# Fitting a minibinder to a plant glutaredoxin

The surface covered by this binder was mostly helical, mixing hydrophobic and charged side chains beside a cysteine-bearing loop. It belonged to a glutaredoxin domain-containing protein from Pentapetalae. All structures and outcomes here came from computation, not experiment.

Target sequence: MASSVAINSEPPTSSSSSKAVKELENPYEMVRQMASSNAVVLFSMSGCCMCTVAKRLLFGLGVGPTIIEVDHHSSGPDIQAVLFQISSDGQQPVPAIFVGGKFLGGIETLMACHINGTLVPLLKDAGALWL

Starting 94-residue minibinder: SPNGYWSRREAERNAQDTLEDLDVGAFGQISPRQARAVFRYLEHLIRELGRRSRDNRGLRRVRRKIRRLIRENRGNPVIVRRLRRLLRLVERLM

The two are predicted to dock like this:
Amino acid sequence: MASSVAINSEPPTSSSSSKAVKELENPYEMVRQMASSNAVVLFSMSGCCMCTVAKRLLFGLGVGPTIIEVDHHSSGPDIQAVLFQISSDGQQPVPAIFVGGKFLGGIETLMACHINGTLVPLLKDAGALWL
Amino acid sequence: SPNGYWSRREAERNAQDTLEDLDVGAFGQISPRQARAVFRYLEHLIRELGRRSRDNRGLRRVRRKIRRLIRENRGNPVIVRRLRRLLRLVERLM
């Protein structure tokens, strides 16, 4: 007789468990975790010429970014939506560069920081350059 | 460079690599704002190359690439105008 155990089948108070499920449904938290995975993270898409320029700029400085190809990622549409929200250029979510887990910007910001001499110190502070 | 200084080889290499990435198809893909940023960056690289060079070999290689890009982009007068501005800068530094 399993009848006495059956009264314990009342659903748990589900209010606290609904918060745990919310973490997997939050694309902003997913992008934040991805962006924190390395000292430099670059979100890119195939066929994006400015993404190629960003890669070459970073490699030329001796930085090996983690590159996330958004169009090949299973969560690509969610990633793209978040990148549109944080981008100052709402039409071009890539390239999106994160340094030390913080959003730096797109290609315009990357180039401007290189021109004005602030990029290399920022990369060093994040541990992307060993010196 | 680890010390933050660009050698003339680094400045030339960065300029050549950026120009190589900007073929005819690339200019059709980017916004006017991105184009302005890219050309400002190319100006910066060319000035660094000129500042650090003791001869004109690197500048002549960049000039040759810019001339090729002008020919390849004849159908885009805005881009040709920007490339000619870069060409004039290269020649001024020589």

At the start, the binder's first helix set D17 and D21 against target R56, and the following loop covered target C49 and M50. Its second helix placed Y41 among target L57, M111, H114 and I115. All mutations below were in the binder.

## 1. N14R

After N14R, the binder showed a predicted gain in affinity over the start. In helix 1, asparagine had only grazed target G60. Arginine hydrogen-bonded to that backbone and also met target L61 and H114, suggesting that reach mattered. N14R was carried forward.

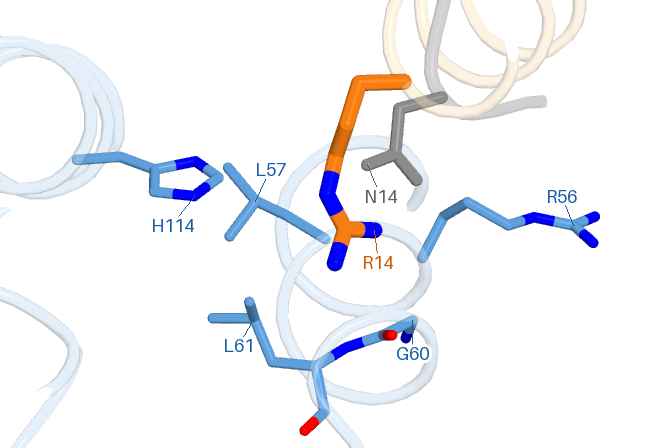
N14R near target G60, L61 and H114, with the old side chain gray, the new one orange and target residues blue. In every panel, a dashed line is a polar contact in that particular model; the text follows the consensus of the predictions, so the two can differ.

## 2. R14Q+Q29F+Q34L

With R14Q+Q29F+Q34L, the modelled complex was about as stable as before. The pose shifted, and Q14 bonded to the backbone of target R56 instead of G60, perhaps compensating for arginine. Loop residue F29 found no steady partner, while L34 kept target M50 but lost I107. None was retained.

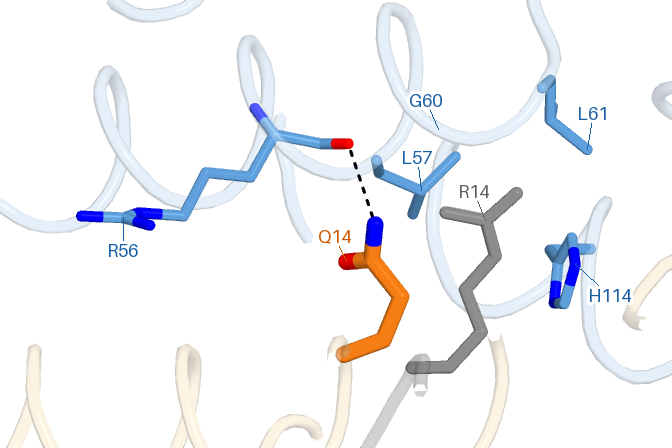
R14Q near target R56, G60 and H114.

## 3. A37P

The A37P variant was predicted to bind far more weakly than the best design so far. A37 had rested against target E108, and the variant could not be placed reliably. Proline, which lacks a backbone amide hydrogen, may have distorted helix 2.

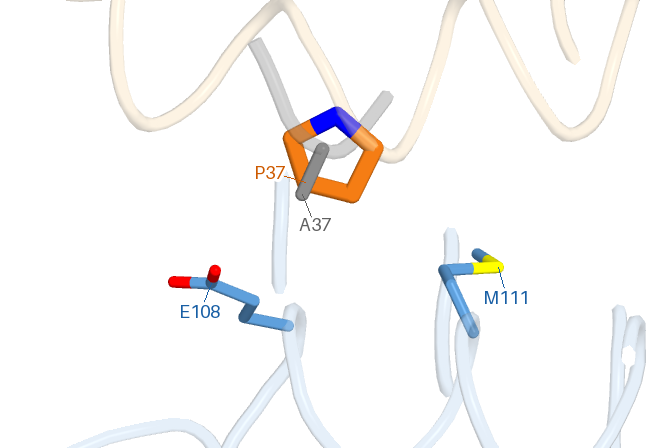
A37P beside target E108 and M111.

## 4. A35R

Next came A35R, which tended to leave predicted binding alone. Neither side chain made steady contact with the target from this helix 2 position, which probably explained the tolerance. Alanine stayed.

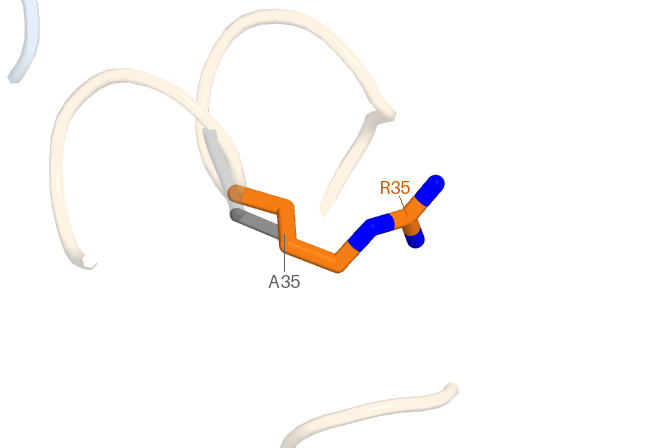
A35R, with no target residue close enough to draw.

## 5. Q34A

After Q34A, computed affinity roughly matched the best design so far. In a shifted pose, alanine kept target M50 but lost I107, so the full glutamine seemed dispensable in helix 2. The mutation was not kept.

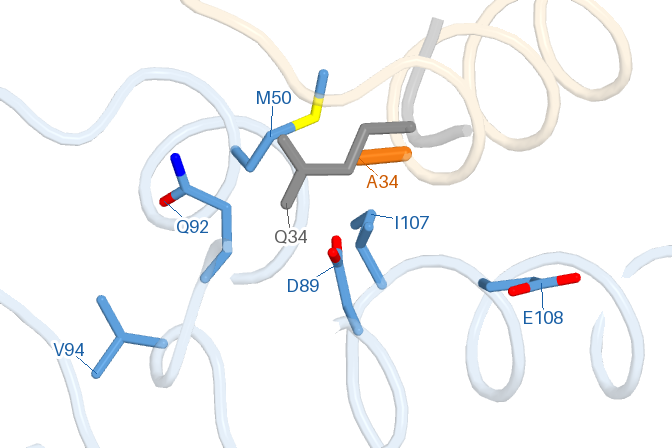
Q34A near target M50, Q92 and I107.

## 6. V38L+R40Y+K65H

Once the binder acquired V38L+R40Y+K65H, the complex was predicted to be more stable. In helix 2, L38 kept target M111 but lost M50, and Y40 settled against target I115, which arginine had only brushed. Position 65, in helix 3, remained outside the interface.

Elsewhere, binder E20 gained a salt bridge to target R56, binder Q29 bonded to the backbone of target C49, and binder R14 moved its backbone bond from target G60 to R56. An aromatic ring plausibly suited hydrophobic I115, but no mutation was tested alone. All three were carried forward.

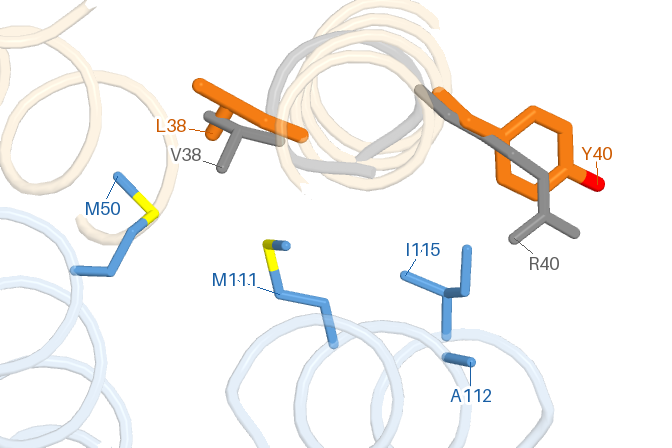
V38L+R40Y near target M50, M111 and I115.

## 7. E20D+Q29N+Y40R

The E20D+Q29N+Y40R variant was expected to bind far more weakly than the best design so far. The shorter D20 lost the salt bridge to target R56, the shorter N29 lost backbone bonds to target G47 and C49, and R40 scarcely reached target I115. Any of these could have contributed.

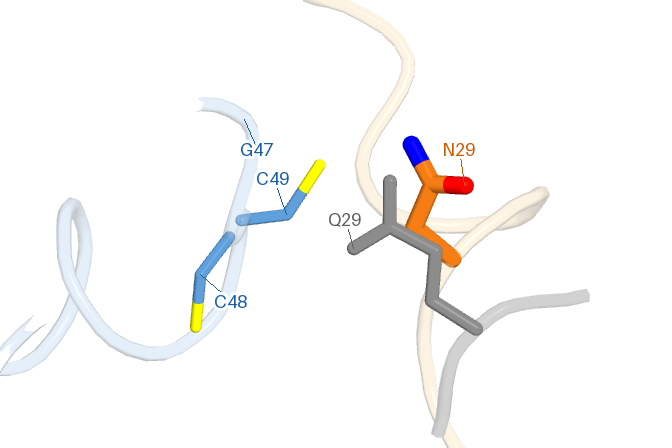
Q29N beside target G47, C48 and C49.

## 8. R13I

Then came R13I, which worsened predicted binding. In helix 1, arginine had no steady partner, whereas isoleucine met target L57, G60 and L61. However, the pose shifted, breaking the bonds from binder R14 and D17 to target R56 and parting binder W6 from target H114. The new hydrophobic contact apparently cost more than it returned.

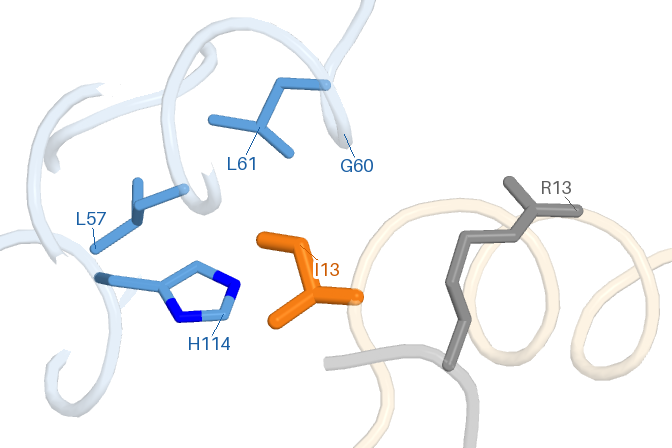
R13I near target L57, G60 and L61, with the old binder laid onto the new pose.

## 9. E20K+A26E+R33Y

After E20K+A26E+R33Y, predicted affinity fell sharply, and no dependable arrangement emerged. Binder E20 and R33 had formed salt bridges with target R56 and E108 respectively, while A26 had touched target C49. Reversing one charge and removing the other probably hurt, though A26E could also have mattered.

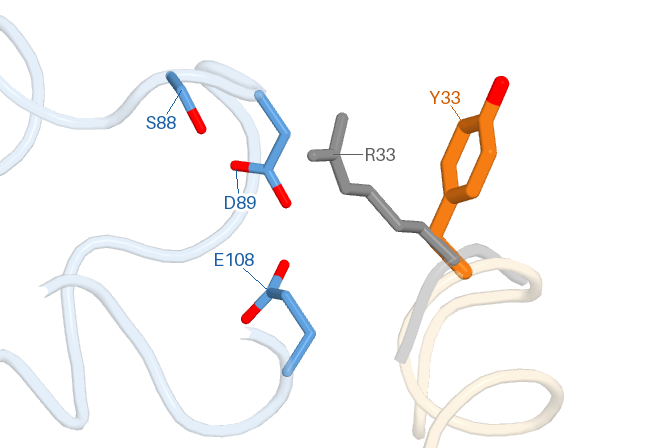
R33Y near target D89 and E108, laid onto the earlier design's pose.

## 10. D21Y

With D21Y, the modelled complex was far less stable. Aspartate had touched target T52 and paired with R56. Tyrosine lay against target V53 and R56 and bonded to the L57 backbone, but the salt bridge vanished and the binder shifted. A bulky, neutral ring seemed a poor substitute for the acid.

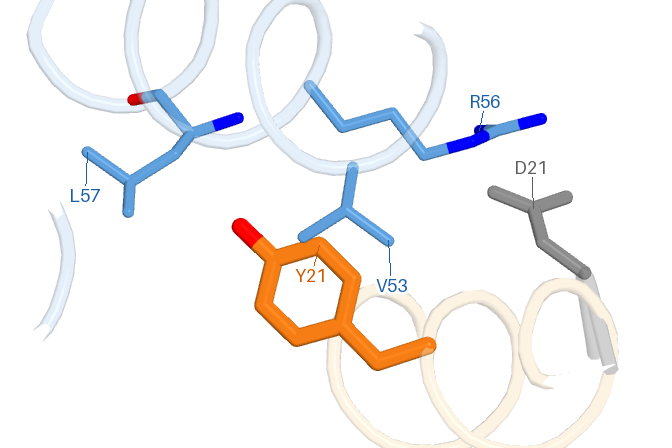
D21Y near target V53, R56 and L57, with the old binder laid onto the new pose.

## 11. D17H+R33Y+L38N

The D17H+R33Y+L38N variant was computed to bind far more weakly, and its placement was uncertain. It removed charged partners of target R56 and E108, and made the residue facing target M111 polar. Each change was a plausible liability.

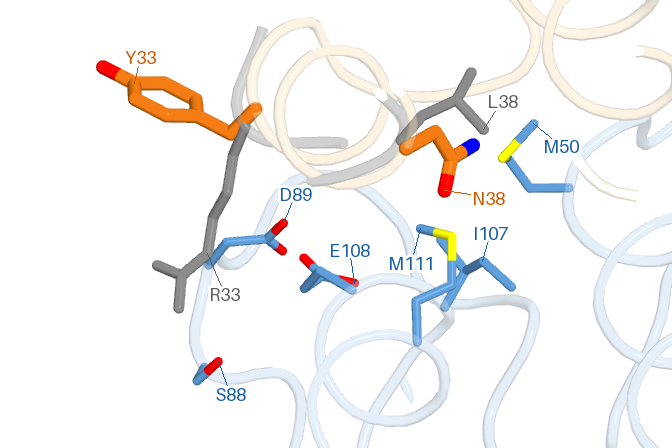
R33Y+L38N near target E108 and M111, laid onto the earlier design's pose.

## 12. Q34F+L38V+Y40H

Next was Q34F+L38V+Y40H, which greatly worsened predicted binding. The replaced helix 2 residues had covered target Q92, I107, M111 and I115. Without a trustworthy model of the new complex, contacts could not explain the loss.

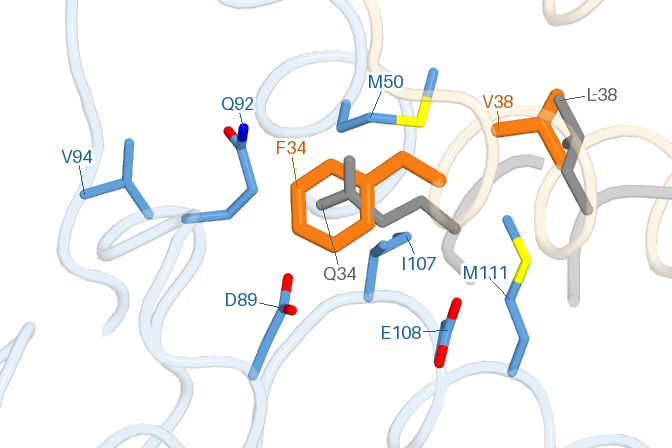
Q34F+L38V near target Q92, I107 and M111.

## 13. W6Y+E20L+Q29N

After W6Y+E20L+Q29N, the binder showed a large loss in predicted affinity. The pose shifted, and loop residue 6 traded target H114 and I115 for G62. L20 could not form a salt bridge with target R56, and N29 again lost its backbone bonds. The individual costs were unresolved.

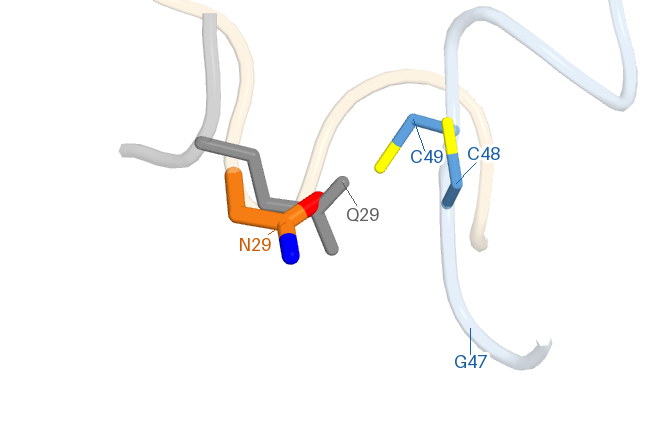
Q29N near target G47, C48 and C49.

## 14. A37V

With A37V, the complex was predicted to be far less stable. Valine still touched target E108, but binder R14 lost its bond to target R56, and binder Q34 left target I107. Together with A37P, this suggested that the site needed a small, helix-friendly residue.

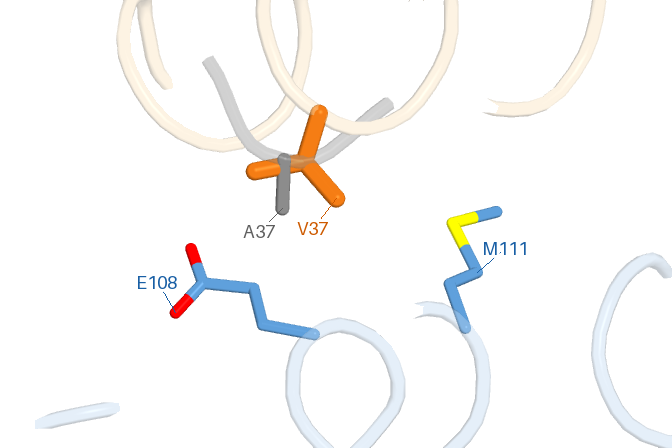
A37V beside target E108 and M111.

## 15. D21E

The D21E variant was expected to bind about as strongly as the best design so far. Glutamate preserved the contact with target T52 and the salt bridge to R56, and added V53. Given D21Y, charge appeared more important than exact length. Aspartate stayed.

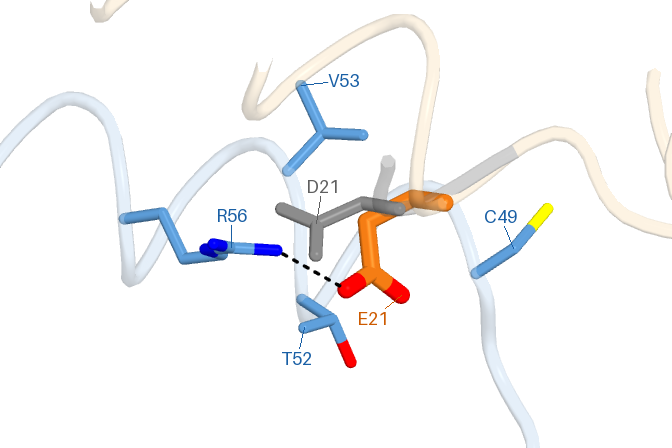
D21E near target T52, V53 and R56.

## 16. R14F+D21E+Y41G

Then came R14F+D21E+Y41G, which sharply worsened computed binding and left the placement unclear. Phenylalanine could not supply arginine's bond to target R56, and glycine removed the ring nestled among target L57, M111, H114 and I115. Since D21E alone was tolerated, suspicion fell on the other two.

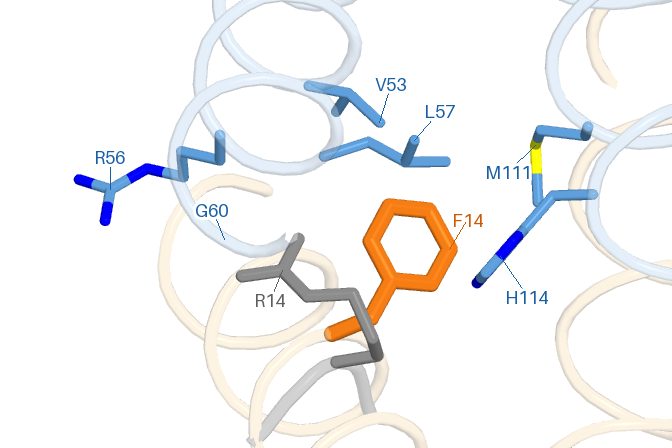
R14F near target R56, G60 and H114.

## 17. A26L+Q34H+H44L

After A26L+Q34H+H44L, predicted affinity dropped steeply, with no reliable structure to inspect. Binder A26 had met target C49, Q34 had met Q92 and I107, and H44 had met I115. Crowding at position 26 was possible but unproven.

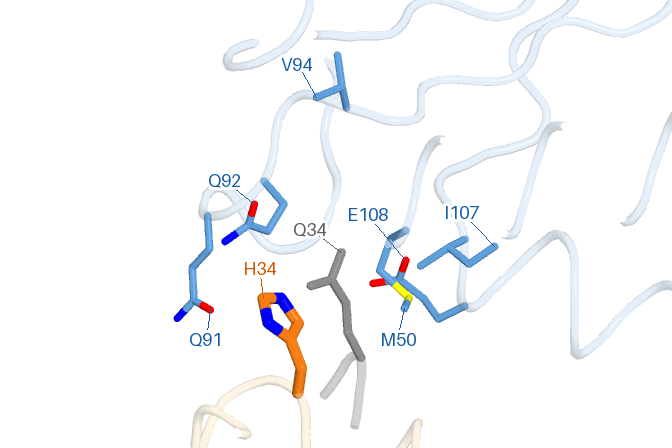
Q34H near target M50, Q92 and I107, laid onto the earlier design's pose.

## 18. R33E

Once the binder acquired R33E, the modelled complex was far less stable. Arginine had formed a salt bridge from helix 2 to target E108. Glutamate instead brought two negative charges together, making lost attraction and new repulsion the likely causes.

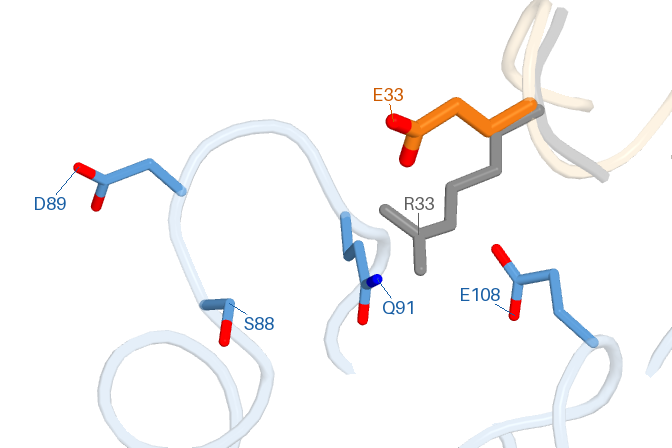
R33E near target D89 and E108.

## What this target wants

The best design overall carried N14R+V38L+R40Y+K65H. It was predicted to bind far better than the start, with a confidently modelled interface.

Final sequence: SPNGYWSRREAERRAQDTLEDLDVGAFGQISPRQARALFYYLEHLIRELGRRSRDNRGLRRVRRHIRRLIRENRGNPVIVRRLRRLLRLVERLM

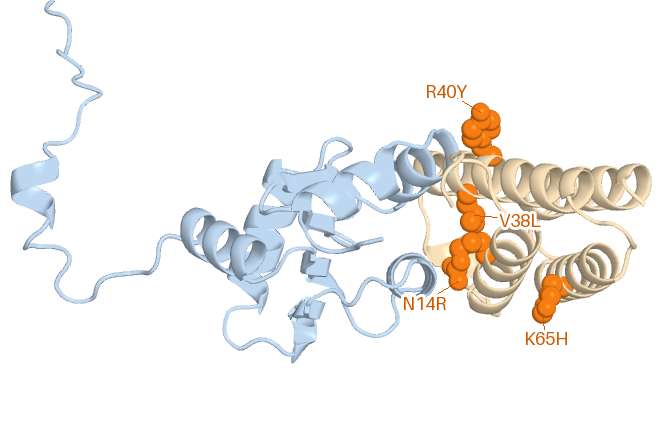
The final complex, with the target pale blue, the binder pale orange and side chains that differ from the start as orange spheres.

The predictions favored complementary charges: acids at binder positions 17, 20 and 21 around target R56, and arginine at 33 opposite target E108. Single mutations supported this most directly at 33 and at 21, where either acid served. Polar side chains long enough to reach the target backbone also appeared useful, namely R14 and, less certainly, Q29.

Around target L57, M111, H114 and I115, the favored binder offered hydrophobic or aromatic residues: W6, L38, Y40, Y41 and H44. Its A26 and I30 covered target C49 and M50. None of these was tested alone. Binder position 37 favored alanine, while 34 and 35 tolerated some change.

The predictions argued against an acid at binder position 33, tyrosine at 21, proline or valine at 37, and extra hydrophobic contact that came at the expense of the bonds to target R56.